How does a small protein hold on to a surface made largely of aromatic rings and aliphatic side chains, with a few polar groups and exposed backbone in between? It has to cover the greasy parts without crowding them and find partners for the polar ones. That is the problem posed by this site on an ester cyclase from a Caldilineaceae bacterium. Every structure and binding effect described here is a computed prediction rather than a measurement.

Here is the target, which may be one domain of the full protein: MMTESNIQLVREWVEVGWNQSDPDRLADFFPPTFMNEGQPATVDVLIQWNERQRTAFPDIHYEIEDIFATDDRVALRWMATATHTGTLWGFIPSTRKHASWKGIHMLRIVDGRIAEIWATSDIPSMLQQLGVTLQLPEST

And here is our starting point, a 68-residue minibinder: MILKLDFEVDLENQTVTITADSLDNGIRKAVFTLEELKLFFFSIQGNDPLSRAIKSILRELIEELEAQ

The two are predicted to dock like this:
């Protein structure tokens, strides 16, 4: 019922927003302002970040490996696959390597829209598969 | 590929420049607005040493821009 429709909303968000990466449709899933990792965010910020990611990984594809809902929460586990053919984050040049990495999202749904996002992804594994080592400035 | 990173704050333009120096692929630069820097910070999720070190640097840079 409501949990089934919340799961369907999130499945559609993954397909339309992540796999198709359609900026005109992304606003359909969010209120004007939503919470991302405890901070206010807008769809425009997500669009900008998605564009940077697709520059690096034009063929990125996401598969939902598991998804469930209770009350107004949805949780999902996903896998991404991509080929690194463009510049990542603006400064990591193309490696032409393939990578697959995992992540999870925990979401809150209000009035049929995603009001809250908590997420993690295995960025270290992705970088390792690309053969990229980042050396940070000397920390004090 | 080893990328040596450096971070420079530009308070006048309210940006941070990340410079990546590769032995084989030259030097690249990426410019982040405050909003982009915050999204980058929150997109690095994890408790491994690399993620913590990156987030620590980004947090300091965000705080410097916000202290304007």
């Amino acid at each position: 019922m409501m949990t089934e429709s919340n799961i369907q909303l999130v499945r559609e968000w993954v397909e339309v927003g992540w796999n198709q990466s359609d900026p005109d449709r992304l606003a359909d899933f969010f209120p004007p302002t939503f919470m991302n990792e405890g901070q206010p965010a807008t769809v425009d910020v997500l669009i900008q970040w998605n564009e940077r990611q697709r520059t690096a990984f034009p063929d990125i594809h996401y598969e939902i490996e598991d998804i469930f809902a209770t009350d107004d929460r949805v949780a999902l586990r996903w896998m991404a696959t991509a080929t690194h053919t463009g510049t990542l984050w603006g400064f990591i040049p193309s490696t032409r390597k393939h990578a697959s990495w995992k992540g999870i999202h925990m979401l809150r749904i209000v009035d049929g829209r995603i009001a809250e996002i908590w997420a993690t992804s295995d960025i270290p594994s992705m970088l390792q598969q690309l053969g990229v080592t980042l050396q940070l400035p000397e920390s004090t | 590929m080893i990328l040596k990173l450096d971070f420079e704050v530009d308070l006048e333009n309210q940006t941070v420049t990340i410079t990546a120096d590769s032995l084989d692929n030259g030097i690249r630069k990426a410019v982040f607005t405050l909003e982009e820097l915050k999204l980058f910070f929150f997109s690095i999720q994890g408790n491994d040493p690399l993620s913590r070190a990156i987030k620590s640097i980004l947090r300091e840079l965000i705080e410097e821009l916000e202290a304007q």

The binder's first strand pairs with the target's backbone at G131, T133 and Q135, and its sheet covers the target loop carrying F91 and P93. Its first helix lies against the target's V45, W49 and R52, and its second reaches the target's L136. A script chooses the edits, always in the binder. Each step is compared with the reference, the best design so far.

We begin with I44->Q and L50->V. Loop residue I44 grazes the target's I123, while L50, in the second helix, brushes the target's L127, L134 and L136. The pair is predicted to be tolerated, with no real gain, so the reference stays. Q44 now skims the target's W89, and V50 remains loosely beside L134 and L136. Probably little is at stake when one marginal contact replaces another.

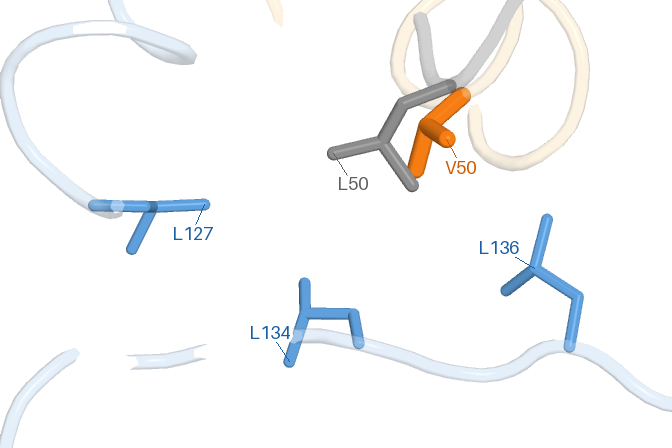
L50->V beside the target's L127, L134 and L136, with the old side chain in gray, the new one in orange and target residues in blue. In every panel, a dashed line is a polar contact in that particular model; only those that persist from model to model count as bonds in the text.

Next come A30->D and A53->P. A30, on the third strand, rests against the target's G90 and F91, and A53, in the second helix, just reaches the target's L136. This combination is predicted to be damaging, and we drop it. D30 forms a salt bridge with the target's R52 but loses F91, while P53 presses against L136. A charge beside an aromatic loop could be costly, as could a proline in a helix, and we cannot separate the two.

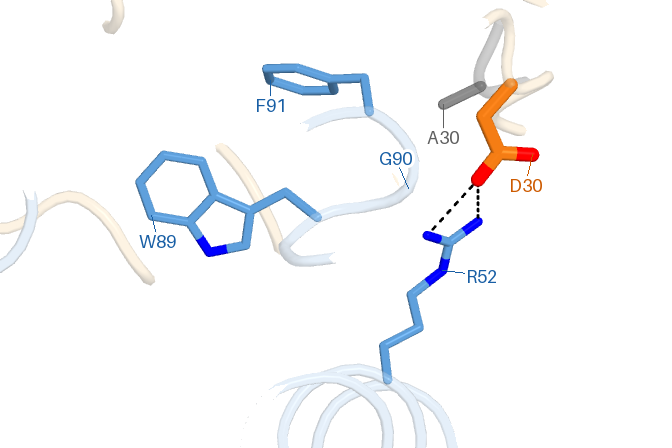
A30->D with the target's R52, W89, G90 and F91.

Now take L5->F. This first-strand leucine sits against the target's F91 and L134, with its backbone hydrogen-bonded to Q135. The edit is predicted to be severely damaging and is discarded. Yet F5 keeps those contacts and adds the target's L136, so the contacts do not explain the result. Perhaps a rigid ring fits poorly where the two strands meet.

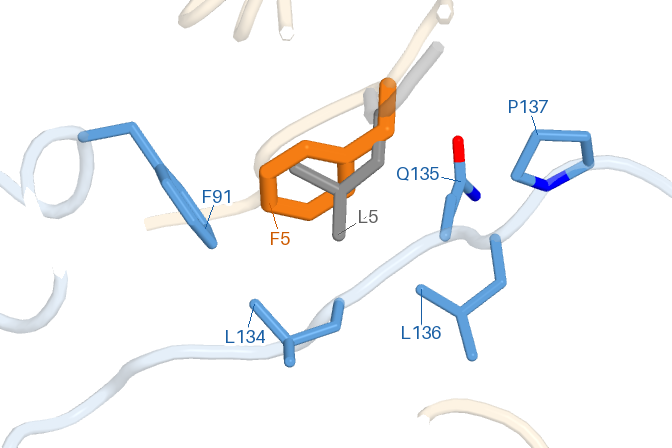
L5->F among the target's F91, L134, Q135, L136 and P137.

The following step combines L3->R and L39->V. L3 nestles among the target's I92, P93 and L134 and pairs its backbone with T133 and Q135. L39, in the first helix, touches the target's V45 and W49. Together the edits are predicted to be severely damaging, and neither is kept. R3 has only a faint contact with Q135, its backbone pairing gone, while V39 retains W49. A charge in a hydrophobic niche is the likelier culprit, though this step alone cannot show that.

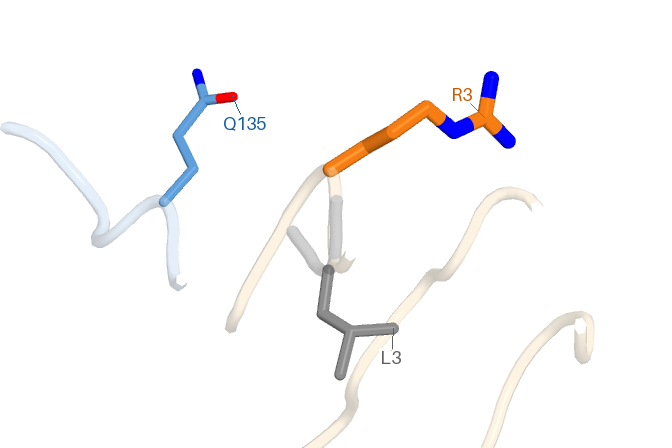
L3->R near the target's Q135, with the old binder laid onto the new pose.

We try L5->M alongside F42->Y. L5 lies against the target's F91 and L134, and F42, in the first helix, against the target's E37 and Q39. The result is predicted to be damaging, so the reference holds. M5 spreads to the target's Q135 and L136, while Y42 keeps only E37. Either edit could be responsible, but again a longer reach from position 5 brings no reward.

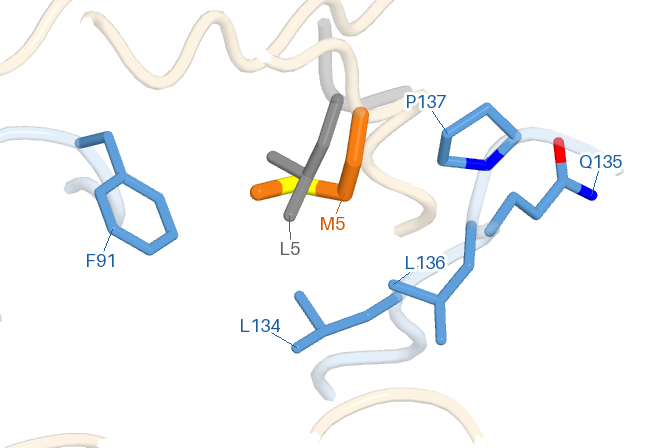
L5->M with the target's F91, L134, Q135, L136 and P137.

On the third strand we make N25->R and R28->F. N25 grazes the target's P93, and R28 lies across its F91 and P93. These edits are predicted to be tolerated, with no advantage to carry forward. R25 brushes the target's S94, and F28 keeps P93 but gives up F91. This edge of the interface seems fairly indifferent to where the charge sits.

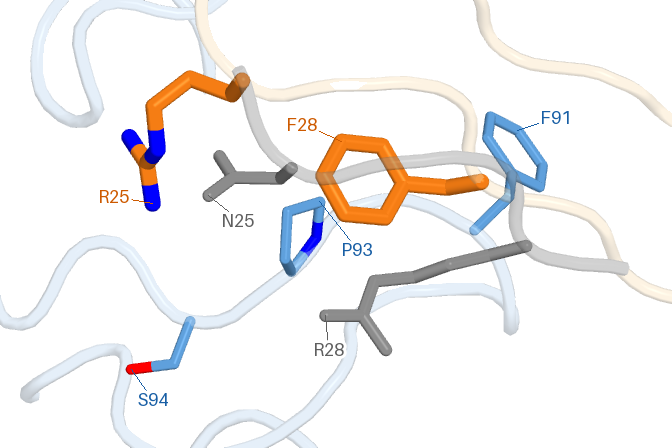
R28->F and N25->R beside the target's F91, P93 and S94.

What about L39->V by itself? The leucine, remember, touches the target's V45 and W49. This edit is predicted to be advantageous, and the variant becomes the reference. V39 sits against the target's Q48 and W49. Meanwhile the binder's F42 leaves the target's Q39 and picks up its N36, V45 and L46. The shorter side chain plausibly lets the helix settle and bury that ring better. This also points to L3->R as the trouble in the earlier pairing.

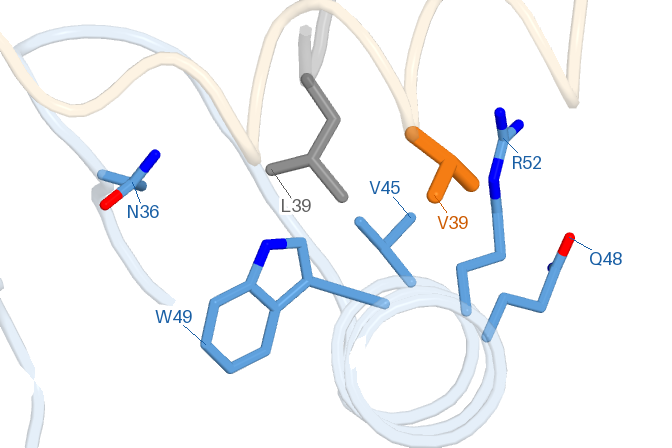
L39->V among the target's N36, V45, Q48, W49 and R52.

In the same helix we make E36->D and F40->L. In the current reference, E36 only just reaches the target's R52, and F40 contacts the target's W89 and F91. The pair is predicted to be advantageous, and both edits join V39 in a new reference. D36 forms a salt bridge with R52, and L40 keeps W89. Elsewhere, the binder's E35 and N47 gain hydrogen bonds to the target's Q48 and T120, respectively. Shorter side chains may again allow a closer fit, although the credit belongs to the pair.

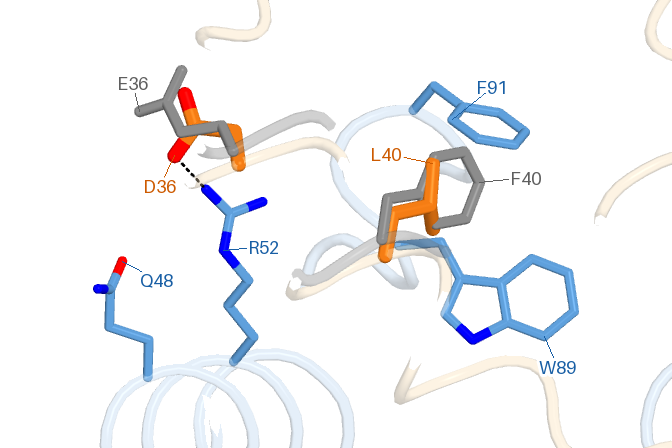
F40->L and E36->D with the target's Q48, R52, W89 and F91.

Back on the first strand, we test L3->I. The leucine now lies against the target's I92 and L134, its backbone still paired with T133 and Q135. The swap is predicted to be tolerated, with nothing gained, so we keep leucine. I3 preserves all of these contacts, presumably because it is just as hydrophobic and well suited to a strand.

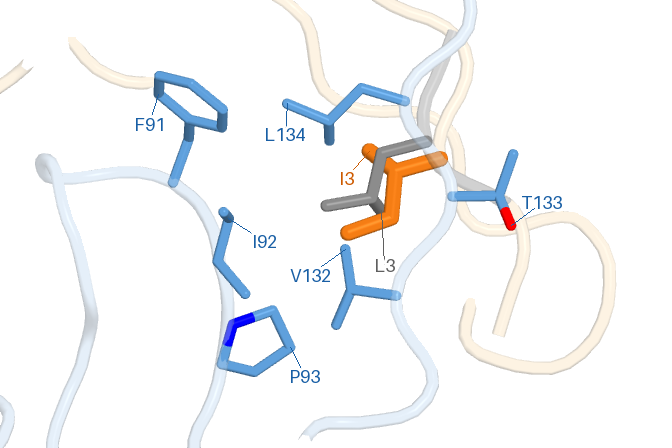
L3->I beside the target's F91, I92, P93, V132, T133 and L134.

Next is V39->F, where the valine currently touches the target's V45, Q48 and W49. The ring is predicted to be damaging, and valine stays. F39 holds V45 and Q48 but loses W49, although the binder's S43 gains a hydrogen bond to that tryptophan. The likely reading is that the ring is too bulky to sit where valine does.

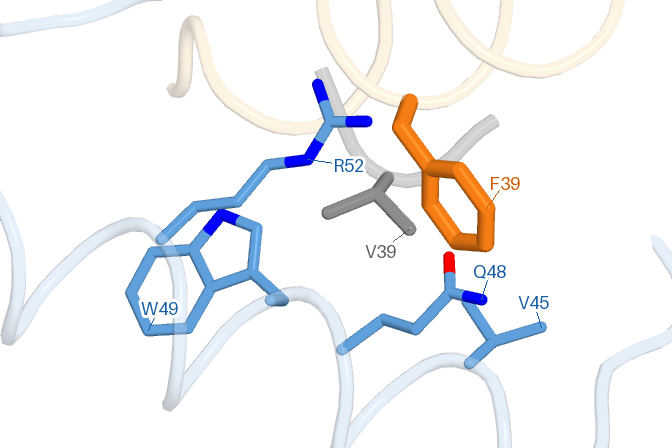
V39->F with the target's V45, Q48, W49 and R52.

Now L3->I is coupled with S51->I. L3 has its contacts with the target's I92 and L134, and S51, in the second helix, grazes the target's I123. This variant is predicted to be damaging and is set aside. I3 behaves as before, while I51 presses against the target's I123 and P124. The binder's Q45 trades its backbone pairing with the target's S121 for a different hydrogen bond to that residue. Since L3->I alone is neutral, suspicion falls on S51->I.

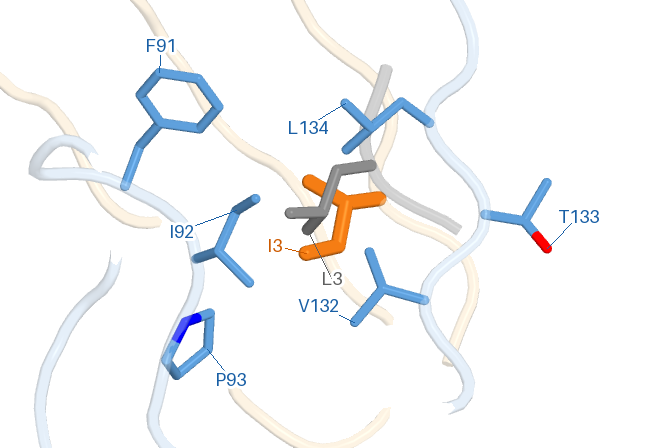
L3->I, shown with the target's F91, I92, P93, V132, T133 and L134.

We move to T33->S and I54->F. T33 is a loop residue with no lasting target contact, and I54, in the second helix, leans on the target's L136. Both together are predicted to be tolerated, leaving the reference unchanged. S33 stays clear of the target, while F54 extends to its W89 and F91. However, the binder's L5 loses the target's L134, and the binder's F32 loses G90, so gains and losses may cancel.

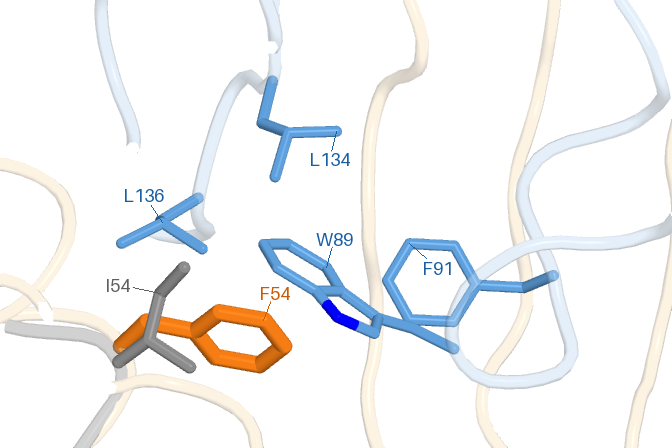
I54->F among the target's W89, F91, L134 and L136.

Then comes S51->I alone, replacing the serine that lightly touches the target's I123. It is predicted to be damaging, and serine remains. I51 again meets I123 and P124, and again the binder's Q45 loses its backbone pairing with the target's S121. The binder's N47 also loses a hydrogen bond to the target's T120. The added bulk seems to buy hydrophobic contact by disturbing the neighboring loop.

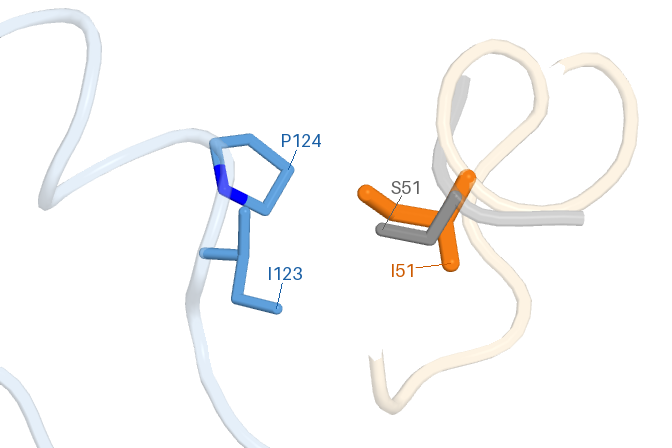
S51->I beside the target's I123 and P124.

Consider E35->L with L50->I. E35, in the first helix, hydrogen-bonds to the target's Q48 but sits near the like charge of its D44. L50 now rests on the target's L134 and L136. The edits are predicted to be tolerated, about level with the reference, and are not retained. L35 lies against the target's V45 and Q48, while I50 has a looser hold on both leucines. Relief from repulsion may be offset by the lost hydrogen bond and slacker packing.

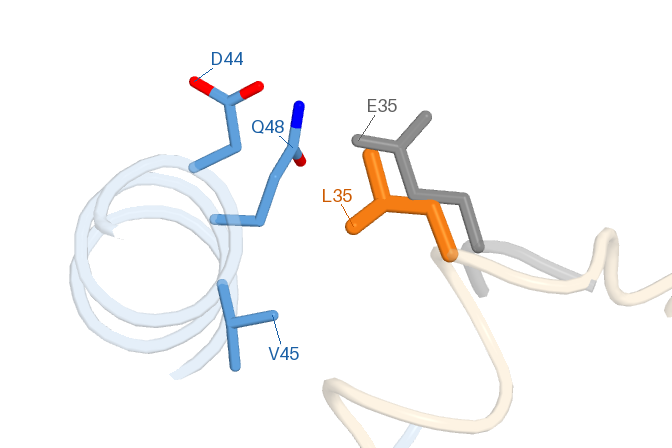
E35->L with the target's D44, V45 and Q48.

We pair L3->R with K38->F. L3 occupies its niche by the target's I92 and L134, and K38, in the first helix, skims the target's V45. The outcome is predicted to be severely damaging, so both edits are dropped. The variant cannot be placed reliably on the target, which leaves no new contacts to interpret. K38->F is untested alone, but both variants carrying R3 fare very poorly, suggesting that this niche resists a charge.

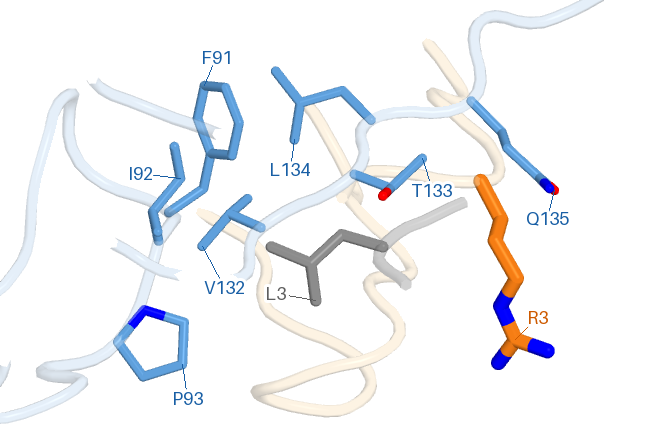
L3->R with the target's F91, I92, P93 and V132 through Q135, the variant laid onto the earlier design's pose.

Now we make A20->M and V39->W. A20, on the second strand, touches the target's F91, and V39 sits against the target's V45, Q48 and W49. This pair is predicted to be damaging, and the reference stands. M20 keeps F91, but the binder's I18 loses it. W39 contacts V45, Q48 and R52 and hydrogen-bonds to Q48, yet, like phenylalanine, it forfeits W49. That fits a size limit at position 39, though methionine may share the blame.

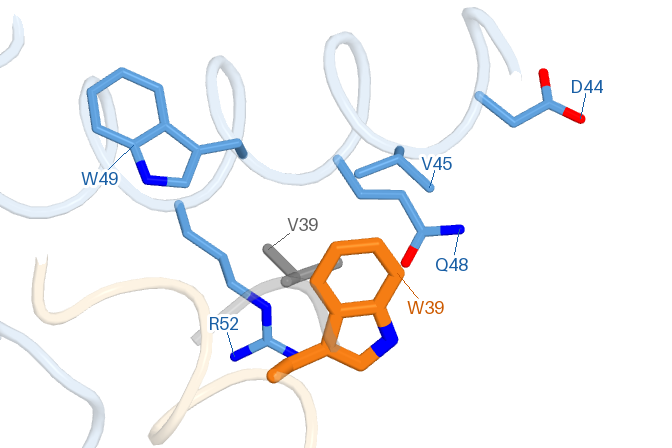
V39->W among the target's D44, V45, Q48, W49 and R52.

The best design overall carries L39->V, E36->D and F40->L. It is predicted to be advantageous over the start, and its interface is modelled with confidence.

Its sequence is: MILKLDFEVDLENQTVTITADSLDNGIRKAVFTLEDLKVLFFSIQGNDPLSRAIKSILRELIEELEAQ

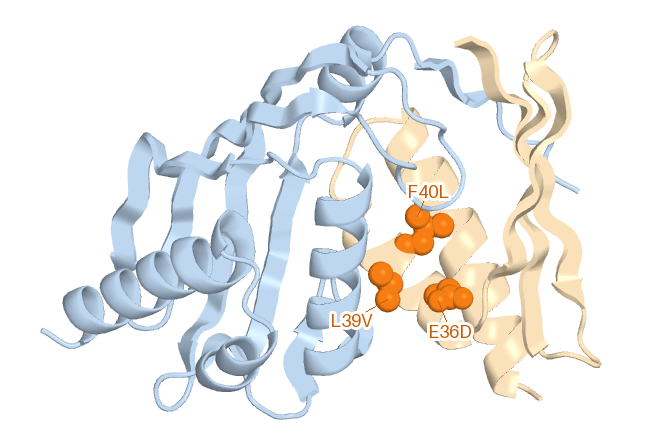
The whole final complex, with the target in pale blue, the binder in pale orange and side chains that differ from the start as orange spheres.

So what does this target want? The predictions favor a first strand paired with the target's backbone from G131 to Q135, with leucine or isoleucine at binder position 3 and leucine at 5. The binder's I18 and A20 cover the target's F91, while its L50 and I54 meet the target's L136.

Along the first helix, the predictions favor compact side chains: valine at 39 against the target's W49 and, as a pair, aspartate at 36 facing R52 and leucine at 40 beside W89. In that arrangement the binder's F42 sits among the target's F34, N36, V45, L46, W49 and I117. A small serine at binder position 51 appears to leave the preceding loop free to hydrogen-bond with the target's T120 and S121.

The predictions argue against arginine at binder position 3, phenylalanine at 5, large rings at 39 and isoleucine at 51. On this greasy surface, they favor hydrophobic side chains that fit the available space and leave the backbone hydrogen bonds intact.